The target was a PadR-family transcriptional regulator from Pseudonocardiaceae. Its site spanned a helical surface and the neighbouring strands and loops, and the binder was an antibody Fv.

Target sequence: MEISQLLKGVLDLAVLAVLREQDGYGYDVLRRLRQAGLDEVGDASVYGTLRRLYKAGLLTSYVVPSEEGPHRKYYSMNELGRQRLAEAGRTWHSFAKTMDDLLGEAA

Starting Fv: VH: EVQLVESGGGLVQPGGSLRLSCAASGFTYSFYEMHWVRQAPGKGLEWVASIEVIDGWSYYADSVKGRFTISADTSKNTAYLQMNSLRAEDTAVYYCAREFFGDEVPDGIDYWGQGTLVTVSS VL: DIQMTQSPSSLSASVGDRVTITCRASQSNINNLAWYQQKPGKAPKLLIYSASILDSGVPSRFSGSRSGTDFTLTISSLQPEDFATYYCQQFSPGDETFGEGTKVEIK

Backbone model:
Amino acid sequence: MEISQLLKGVLDLAVLAVLREQDGYGYDVLRRLRQAGLDEVGDASVYGTLRRLYKAGLLTSYVVPSEEGPHRKYYSMNELGRQRLAEAGRTWHSFAKTMDDLLGEAA
Amino acid sequence: EVQLVESGGGLVQPGGSLRLSCAASGFTYSFYEMHWVRQAPGKGLEWVASIEVIDGWSYYADSVKGRFTISADTSKNTAYLQMNSLRAEDTAVYYCAREFFGDEVPDGIDYWGQGTLVTVSS
Amino acid sequence: DIQMTQSPSSLSASVGDRVTITCRASQSNINNLAWYQQKPGKAPKLLIYSASILDSGVPSRFSGSRSGTDFTLTISSLQPEDFATYYCQQFSPGDETFGEGTKVEIK
């Protein structure tokens, strides 16, 4: 089973977790996800997830102007986003424990 | 070169249906949200609906909820607006437009098609 | 629902005049506002995004600013090609709204 298939259910949570640490633009968030070990996550999925979280009111965005390179669209997690992350994090920990128990060490 | 070509407009009676198409080319379609924006004759712009083409998330103005459906076929780079239960107040030029949702700008609707006219008249 | 009140609805001006158009938002949490130019029989064209940043190729006589819930488009010295209708647009999750438009006519 590819890790990308596992991510389809939890990419929102992963993106929120990255933004908890620092605001980021889409490629920056992608890079941080890959540095955390999620090497197979695709850029269009990350950009789509950021837009969806923004549309759900969990993020705000802003543009950083640049005279020397592309202007960048940054995303910032707002208070509702932080609350959603905390709730989803607790749900994930409960789910992960259940799956670990079901699969055991020899899985 | 970016192209957005709308089609499917025409004359229809109240209560009727039409399907609009927006054929896109010249850009990476999966990075965009596609919009329909309409303009009644002599009036201002009114946002109608949008779709994030990669995941299919769609959004509607209150004035069209339950009557219009936006969809996209990424294999054809084409967005659709299915318009049912049409009313006289739906008479407008319908523009297809794109909004980039990656991390480069502009942050807004940066390209518009030429529009297709829908006339709802008895 | 966010309402955008655009004023004036029309104005007459001469070439070289300074022109100011205002959009007022009904809520203070608008972070992303765009300005568009539309000439008769043509599709709108993006001028300004994120309230104050010029789109590529837009002349520097155009500028945008914000004060609280008031957003302003300014044309510092009106040119013949600037006679058009101008719209603001706000981008809120699930509630995108245009202003009513301002027609700029030759005096």

On the helices, basic R51, R52 and K55 lay near aromatic Y47 and Y54. The strands contributed S61, V63, R72 and K73, and the loops Y25, P70 and H71. Below, binder residues carry HC (heavy chain) or LC (light chain), and unprefixed residues belong to the target. Numbering is sequential along each chain.

All structures were predicted and all outcomes came from comparing those modelled interfaces, so nothing was measured. Each design was judged against the parent sequence, meaning the best one up to that point.

## Design 1: LC P93R

LC P93, in CDR-L3, rested against K55 and was changed to arginine. Under LC P93R, interaction with the target was predicted to be unaffected, and the parent sequence stayed. The variant could not be placed reliably, so its contacts offered no explanation.

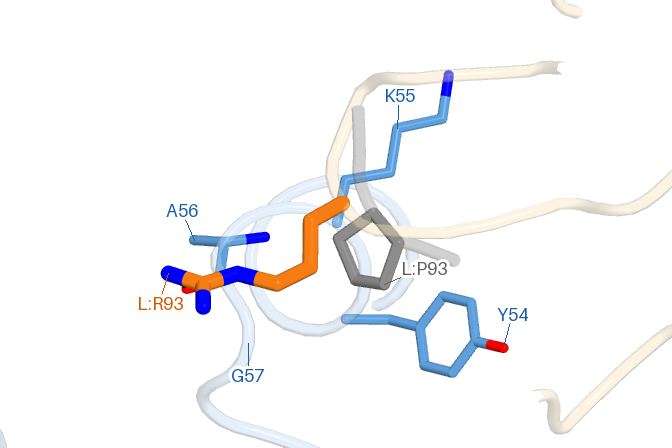
LC P93R near target Y54, K55, A56 and G57, with the old side chain gray, the new one orange and target residues blue. Only one of the repeated predictions is pictured each time, with dashes for its possible hydrogen bonds; the description keeps to bonds found in a majority of the models.

## Design 2: HC F101L

HC F101, in CDR-H3, lay against Y47, G48 and R51 and became leucine. Bottom line on HC F101L: greatly improved predicted binding, and a new parent sequence.

Leucine kept Y47 and R51 but left G48. The HC F100 backbone gained a hydrogen bond to R51 and HC E104 a salt bridge to R72, while HC F31 and HC D103 lost Y47. A smaller hydrophobic side chain probably let the loop settle better against the helix.

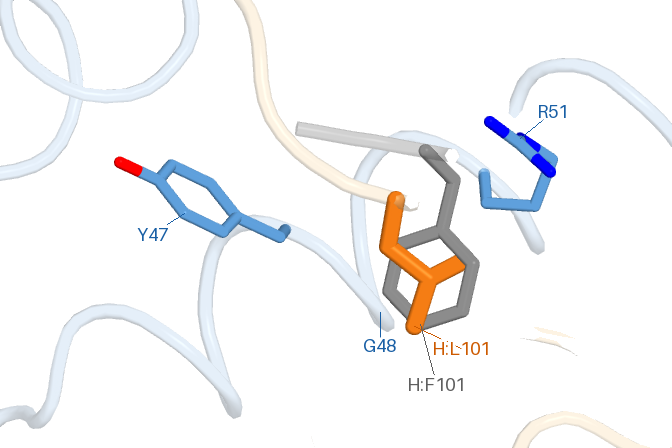
HC F101L beside target Y47, G48 and R51.

## Design 3: HC P106D

HC P106, a CDR-H3 residue with no lasting target contact, became aspartate. For HC P106D, predicted affinity declined sharply, and the change was dropped. No dependable pose emerged. Proline restricts the backbone, so it may have shaped the loop for its contacting neighbours, although extra charge in an already acidic loop could also have hurt.

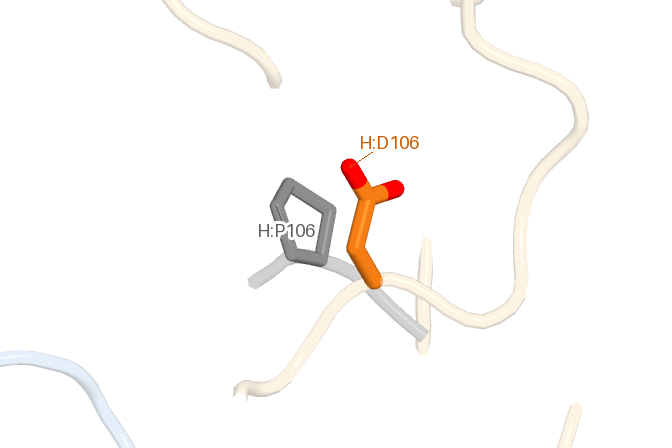
HC P106D, with no target residue close enough to be drawn.

## Design 4: LC F91Y

LC F91, in CDR-L3, hydrogen-bonded to Y54 through its backbone and was changed to tyrosine. Under LC F91Y, the modelled interaction was essentially unaffected, so phenylalanine stayed. Tyrosine only grazed Y54, and LC I53 lost H71. The added hydroxyl apparently found no useful partner.

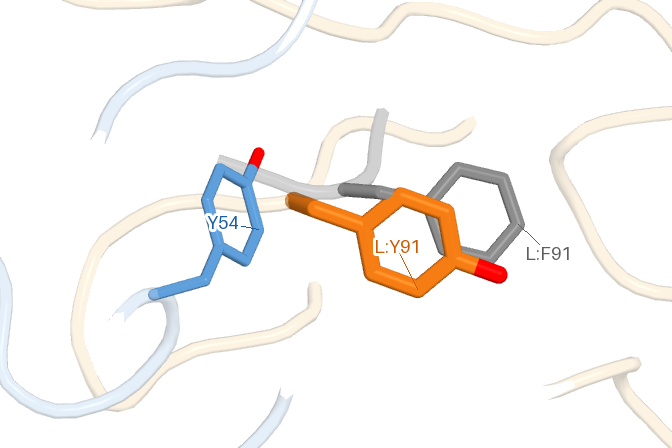
LC F91Y beside target Y54.

## Design 5: HC W57Y, HC E99F, LC I53Y, LC P93R

In the parent sequence, HC W57 in CDR-H2 leaned on R52, and HC E99 in CDR-H3 formed a salt bridge with R51. LC I53 in CDR-L2 touched H71, while LC P93 lay against Y54 and G57. Bottom line on these changes: improved predicted binding, with all four carried forward.

HC Y57 kept R52, HC F99 packed against R51, LC Y53 covered V63 and H71, and LC R93 merely brushed K55 and G57. HC V105 gained V63 and a backbone hydrogen bond with H71, although the bond from HC F100 to R51 and a salt bridge from HC D103 to R72 disappeared. Aromatic rings can pack well against arginine and histidine, which may have helped, but no single change could be credited.

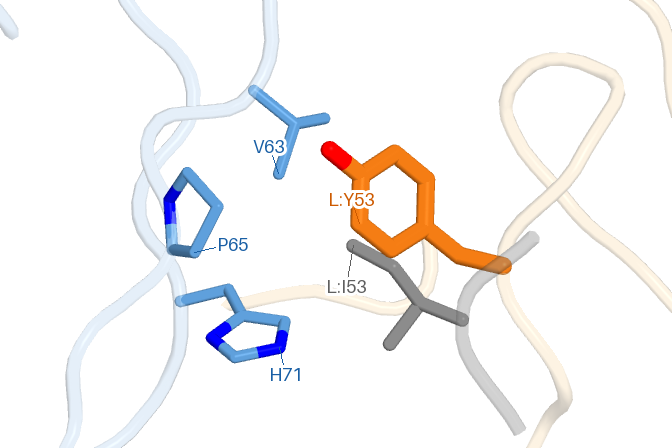
LC I53Y beside target V63, P65 and H71.

## Design 6: LC Y53L

LC Y53, which covered V63 and H71, became leucine. For LC Y53L, computed affinity held steady, and tyrosine was retained. Leucine reached only V63, and HC V105 lost its backbone bond with H71, while HC E52 gained a salt bridge to K55. Hydrophobic contact with V63 seemed sufficient here without a ring.

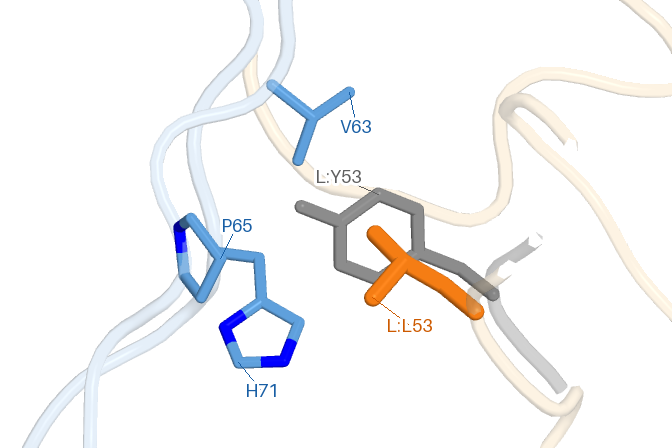
LC Y53L beside target V63, P65 and H71.

## Design 7: HC D55Y, HC Y57Q, HC V105Y, LC S92V

In CDR-H2, HC D55 skimmed S45 and R52, and HC Y57 rested on R52. HC V105 in CDR-H3 touched V63 and H71, pairing backbones with the latter, and LC S92 in CDR-L3 hydrogen-bonded to Y54. Under these changes, interaction was predicted to be strongly disfavoured, and none was kept.

There was no trustworthy pose to inspect. Tyrosine at HC 105 might have crowded the backbone pairing, and valine at LC 92 lacked serine's hydroxyl, but the causes could not be separated.

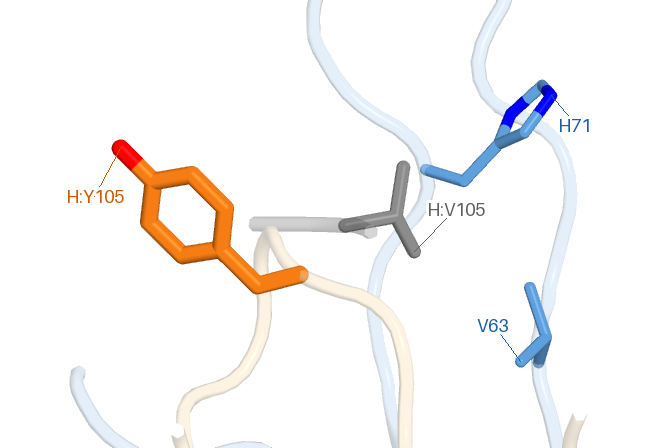
HC V105Y beside target V63 and H71.

## Design 8: HC F31Y, HC F99E

HC F31 in CDR-H1, touching D43 and A44, became tyrosine, while HC F99, against R51, reverted to glutamate. Bottom line on the pair: predicted binding unaffected, and the parent sequence unchanged.

HC Y31 kept its packing and added a hydrogen bond to D43. HC E99 restored its salt bridge with R51, while LC E96 lost its own. R51 seemed to accept either an aromatic or an acidic partner, though the changes could have offset each other.

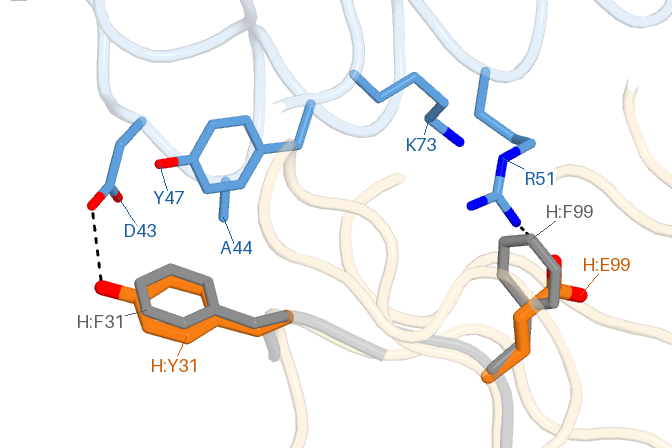
HC F31Y and HC F99E with target D43, A44, Y47, R51 and K73.

## Design 9: HC D107K, LC Y49F

HC D107 in CDR-H3 lay against K73 and formed a salt bridge with it, while framework residue LC Y49 grazed H71. For HC D107K with LC Y49F, predicted affinity declined steeply, and both were discarded.

Neither new residue held a stable target contact, and HC E33 lost its salt bridge to K55. Placing a positive charge opposite K73 was the likeliest cause, although that change was never tested alone.

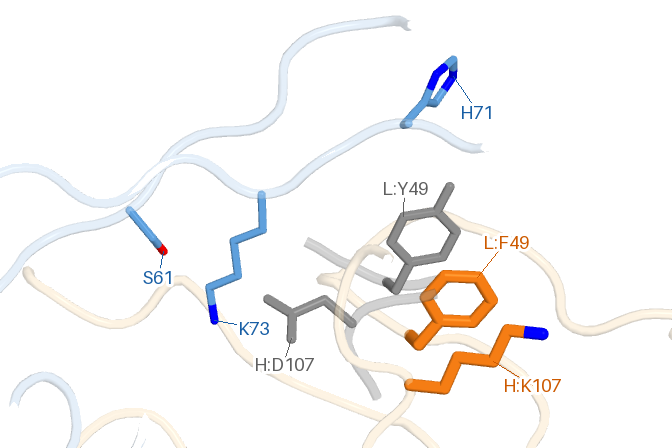
HC D107K and LC Y49F with target S61, H71 and K73.

## Design 10: HC F100L, LC F91Y

HC F100 in CDR-H3 had only marginal contact with K73, and the LC F91 backbone now hydrogen-bonded to R51. Under HC F100L with LC F91Y, the modelled interaction was disfavoured, and the parent sequence stood.

LC Y91 preserved the backbone bond, but HC L100 had no persistent contact. Along CDR-H3, HC D103 lost Y47, HC E104 lost P70, and HC V105 lost its backbone bond with H71. Since LC F91Y had been neutral in an earlier background, the HC F100 ring may have been bracing the loop.

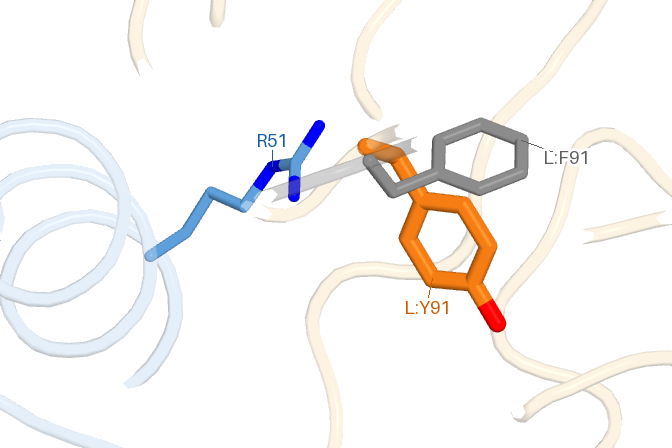
LC F91Y beside target R51.

## Design 11: HC F31M, LC N32Y

HC F31 sat against D43 and A44, and LC N32 in CDR-L1 lightly touched Y54. Bottom line on HC F31M with LC N32Y: poorer predicted binding, so neither was adopted.

Methionine contacted A44 and Y47, while the tyrosine spread over Y54, S61 and K73. LC N31 lost its hydrogen bond to Y54. The added packing perhaps failed to repay that loss or the departure from D43, but the contacts gave no clear answer.

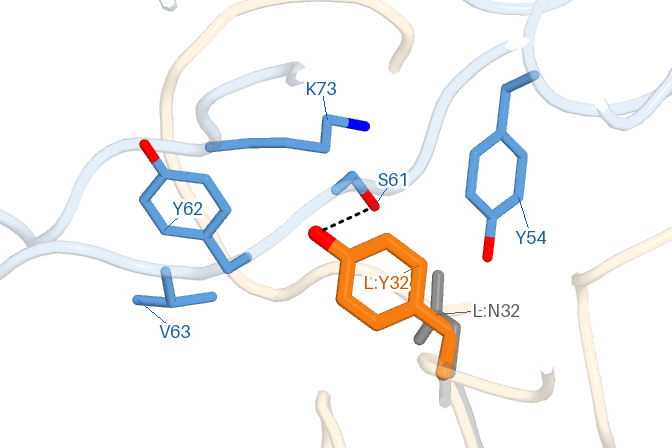
LC N32Y with target Y54, S61, Y62, V63 and K73.

## Design 12: HC D55S, LC S92W

HC D55 brushed S45 and R52, and LC S92 hydrogen-bonded to Y54. For HC D55S with LC S92W, expected affinity held steady, and the parent sequence remained.

HC S55 skimmed R52. Tryptophan lay against Y54 and G57 and hydrogen-bonded to the L59 backbone, while LC N32 replaced LC N31 in bonding to Y54. This edge of the site apparently had room for a large ring, with no evident net benefit.

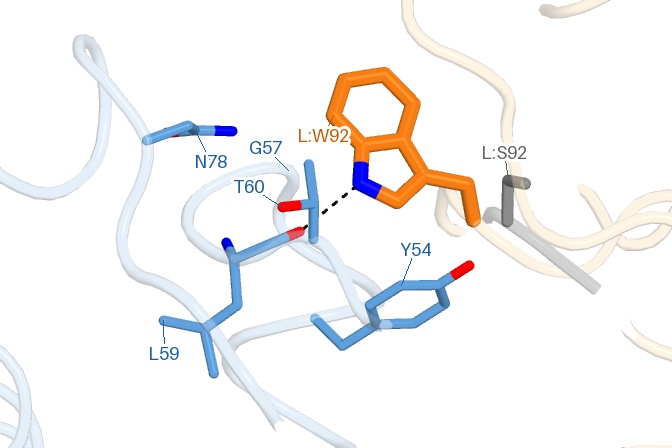
LC S92W with target Y54, G57, L59, T60 and N78.

## Design 13: LC F91W

LC F91, whose backbone bonded to R51, was enlarged to tryptophan. Under LC F91W, interaction was predicted to be disfavoured, and the change was rejected. The backbone bond moved to Y54, which also exchanged LC N31 for LC N32 as a partner. The indole may have displaced CDR-L3 at a position that accommodated phenylalanine or tyrosine.

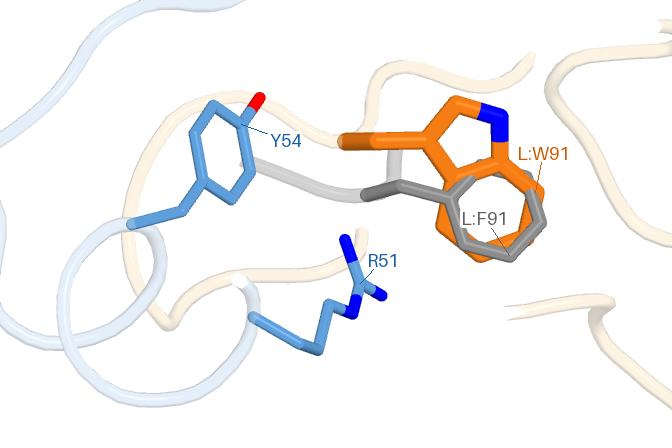
LC F91W beside target R51 and Y54.

## Design 14: HC Y59D, HC F99Y, HC D103H, HC D107Y

HC Y59 in CDR-H2 rested on K55, HC F99 met R51, and HC D107 paired with K73. HC D103 in CDR-H3 nestled against Y25, G26 and Y47, hydrogen-bonded to the G26 and Y27 backbone, and paired its own backbone with that of K73. Bottom line on these changes: much poorer predicted binding, and none carried forward.

The modelled placement was too uncertain to read. Removing both aspartates plausibly cost CDR-H3 its polar anchors, though the other changes could have contributed.

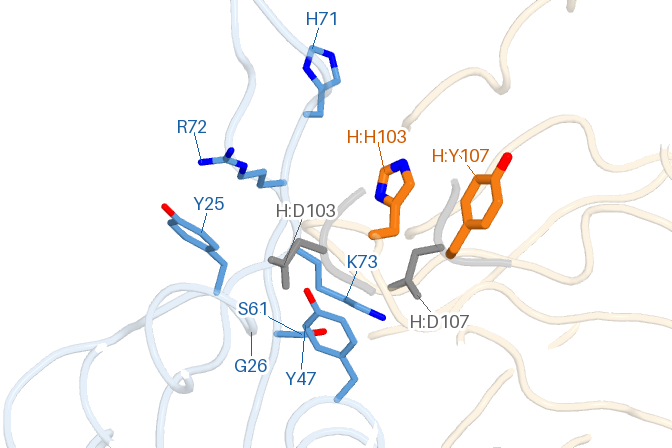
HC D103H and HC D107Y laid onto the earlier design's pose, with target Y25, G26, Y47, S61, H71, R72 and K73.

## Design 15: LC F91Y, LC G94N

In CDR-L3, LC F91 bonded to R51 through its backbone, and LC G94 just reached K55. For LC F91Y with LC G94N, predicted affinity improved, and this became the parent sequence.

Both positions kept the same contacts. Elsewhere, HC F31 gained Y47, HC D55 a hydrogen bond to S45, and LC N32 a hydrogen bond to Y54. Replacing a flexible glycine may have steadied the loop. LC F91Y had brought no gain before, but LC G94N was never tested alone, so the credit belonged to the pair.

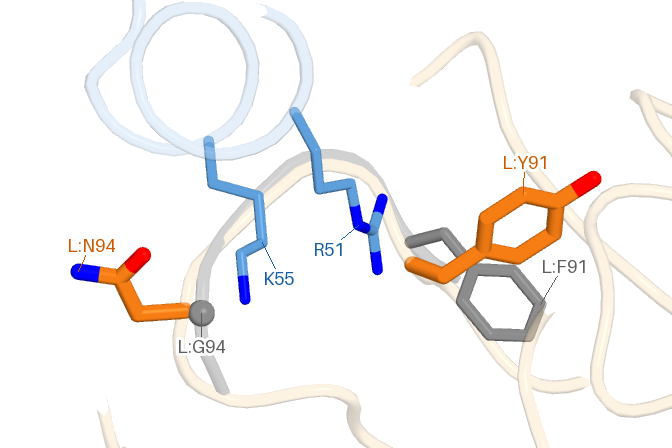
LC F91Y and LC G94N with target R51 and K55.

## Design 16: HC E33Q, HC Y57Q, HC D103L, LC S92V

HC E33 in CDR-H1 formed salt bridges with R51 and K55, and HC Y57 leaned on R52. HC D103 held the G26 and Y27 backbone, and LC S92 touched and hydrogen-bonded to Y54. Under these changes, the computed interaction was heavily disfavoured, and all were dropped.

No reliable complex was obtained. Glutamine cannot form salt bridges, and leucine and valine side chains cannot hydrogen-bond, so lost polar contacts were a plausible shared cause.

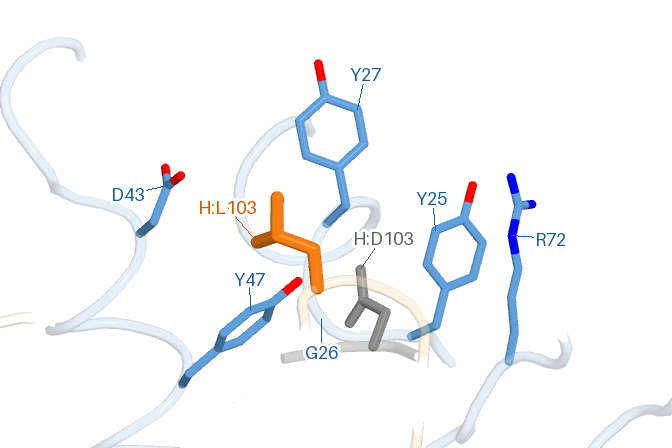
HC D103L with target Y25, G26, Y27, D43, Y47 and R72.

## Design 17: HC Y57E, HC L101I, HC D103G, HC V105E

HC Y57 contacted R52, HC L101 contacted R51, HC D103 sat against Y25, G26 and Y47, and HC V105 lay along V63 and H71. Bottom line on this set: far poorer predicted binding, leaving the parent sequence in place.

HC E57 scarcely reached R52, while HC I101 touched Y47, G48 and R51. HC G103 made only backbone bonds to G26 and Y27, and HC E105 left V63 and H71 for P70. New salt bridges joined HC E52 to K55 and HC D55 to R52, but they apparently could not make up for the lost packing and aspartate side chain.

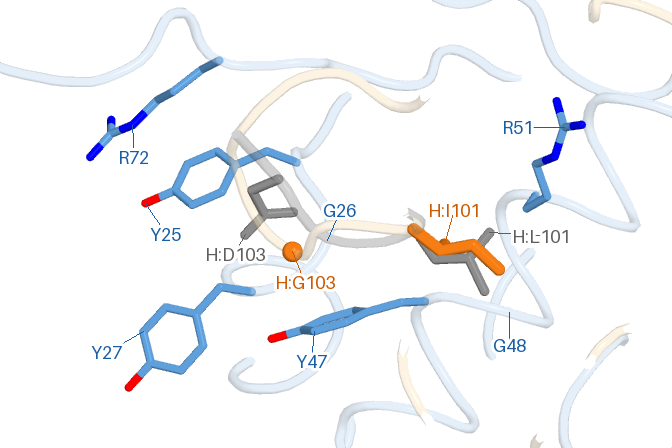
HC D103G and HC L101I with target Y25, G26, Y27, Y47, G48, R51 and R72.

## Design 18: HC Y29F

HC Y29, in CDR-H1, had no consistent target contact and became phenylalanine. For HC Y29F, modelled affinity held steady, and tyrosine stayed. Phenylalanine likewise remained off the target, and HC F31 lost Y47, suggesting that neither the hydroxyl nor that contact mattered much.

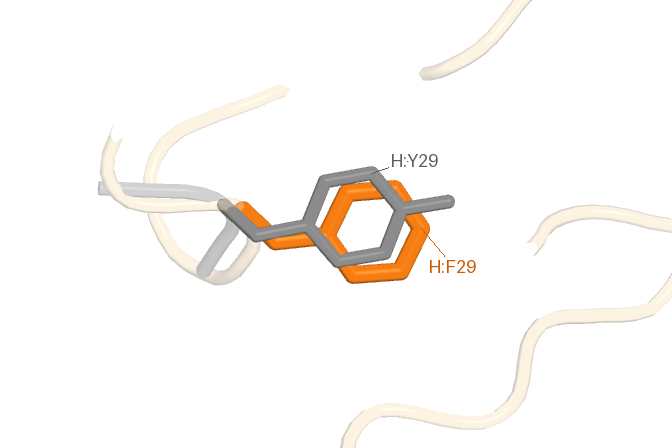
HC Y29F, with no target residue near enough to be drawn.

## The best design and what the predictions favoured

Design 15 was the best overall, with a confidently modelled interface and far better predicted binding than the start. It carried HC W57Y, HC E99F, HC F101L, LC I53Y, LC F91Y, LC P93R and LC G94N.

Final Fv: VH: EVQLVESGGGLVQPGGSLRLSCAASGFTYSFYEMHWVRQAPGKGLEWVASIEVIDGYSYYADSVKGRFTISADTSKNTAYLQMNSLRAEDTAVYYCARFFLGDEVPDGIDYWGQGTLVTVSS VL: DIQMTQSPSSLSASVGDRVTITCRASQSNINNLAWYQQKPGKAPKLLIYSASYLDSGVPSRFSGSRSGTDFTLTISSLQPEDFATYYCQQYSRNDETFGEGTKVEIK

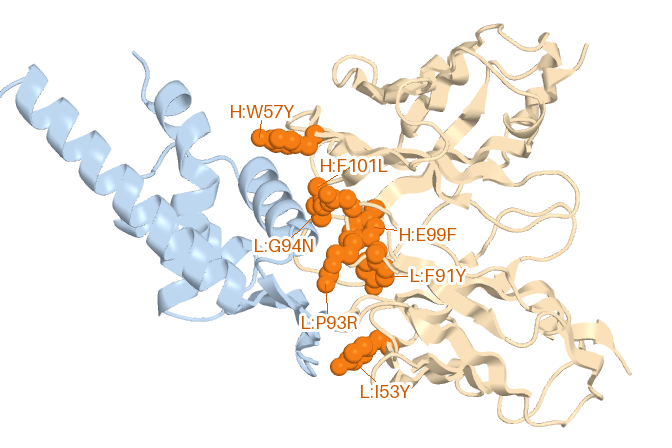
The whole final complex, with the target pale blue, the binder pale orange and side chains that differ from the start as orange spheres.

The predictions favoured well-placed acids against this basic site: HC E33 and LC E96 facing R51 and K55, HC D107 facing K73, and HC D103 bonding to the G26 and Y27 backbone. Every design that replaced one of those heavy-chain acids fared far worse, though always with other changes present.

Around the acids, they favoured packing side chains of suitable size. Leucine at HC 101, against R51, gave the only gain traced to a single change. The best design also placed HC V105 along V63 and H71, and tyrosines at HC 57 and HC 59 against R52 and K55. Polar LC N31, LC N32 and LC S92 surrounded Y54, and LC Y91 was favoured together with LC N94. There was latitude at LC 53 for tyrosine or leucine, and apparently at HC 99 for phenylalanine or glutamate and at LC 92 for serine or tryptophan.

The predictions argued against tryptophan at LC 91 and aspartate in place of HC P106. Less directly, they discouraged a positive charge opposite K73, removal of the anchoring acids, and loss of the HC F100 ring, which may have supported CDR-H3 while hardly meeting the target itself.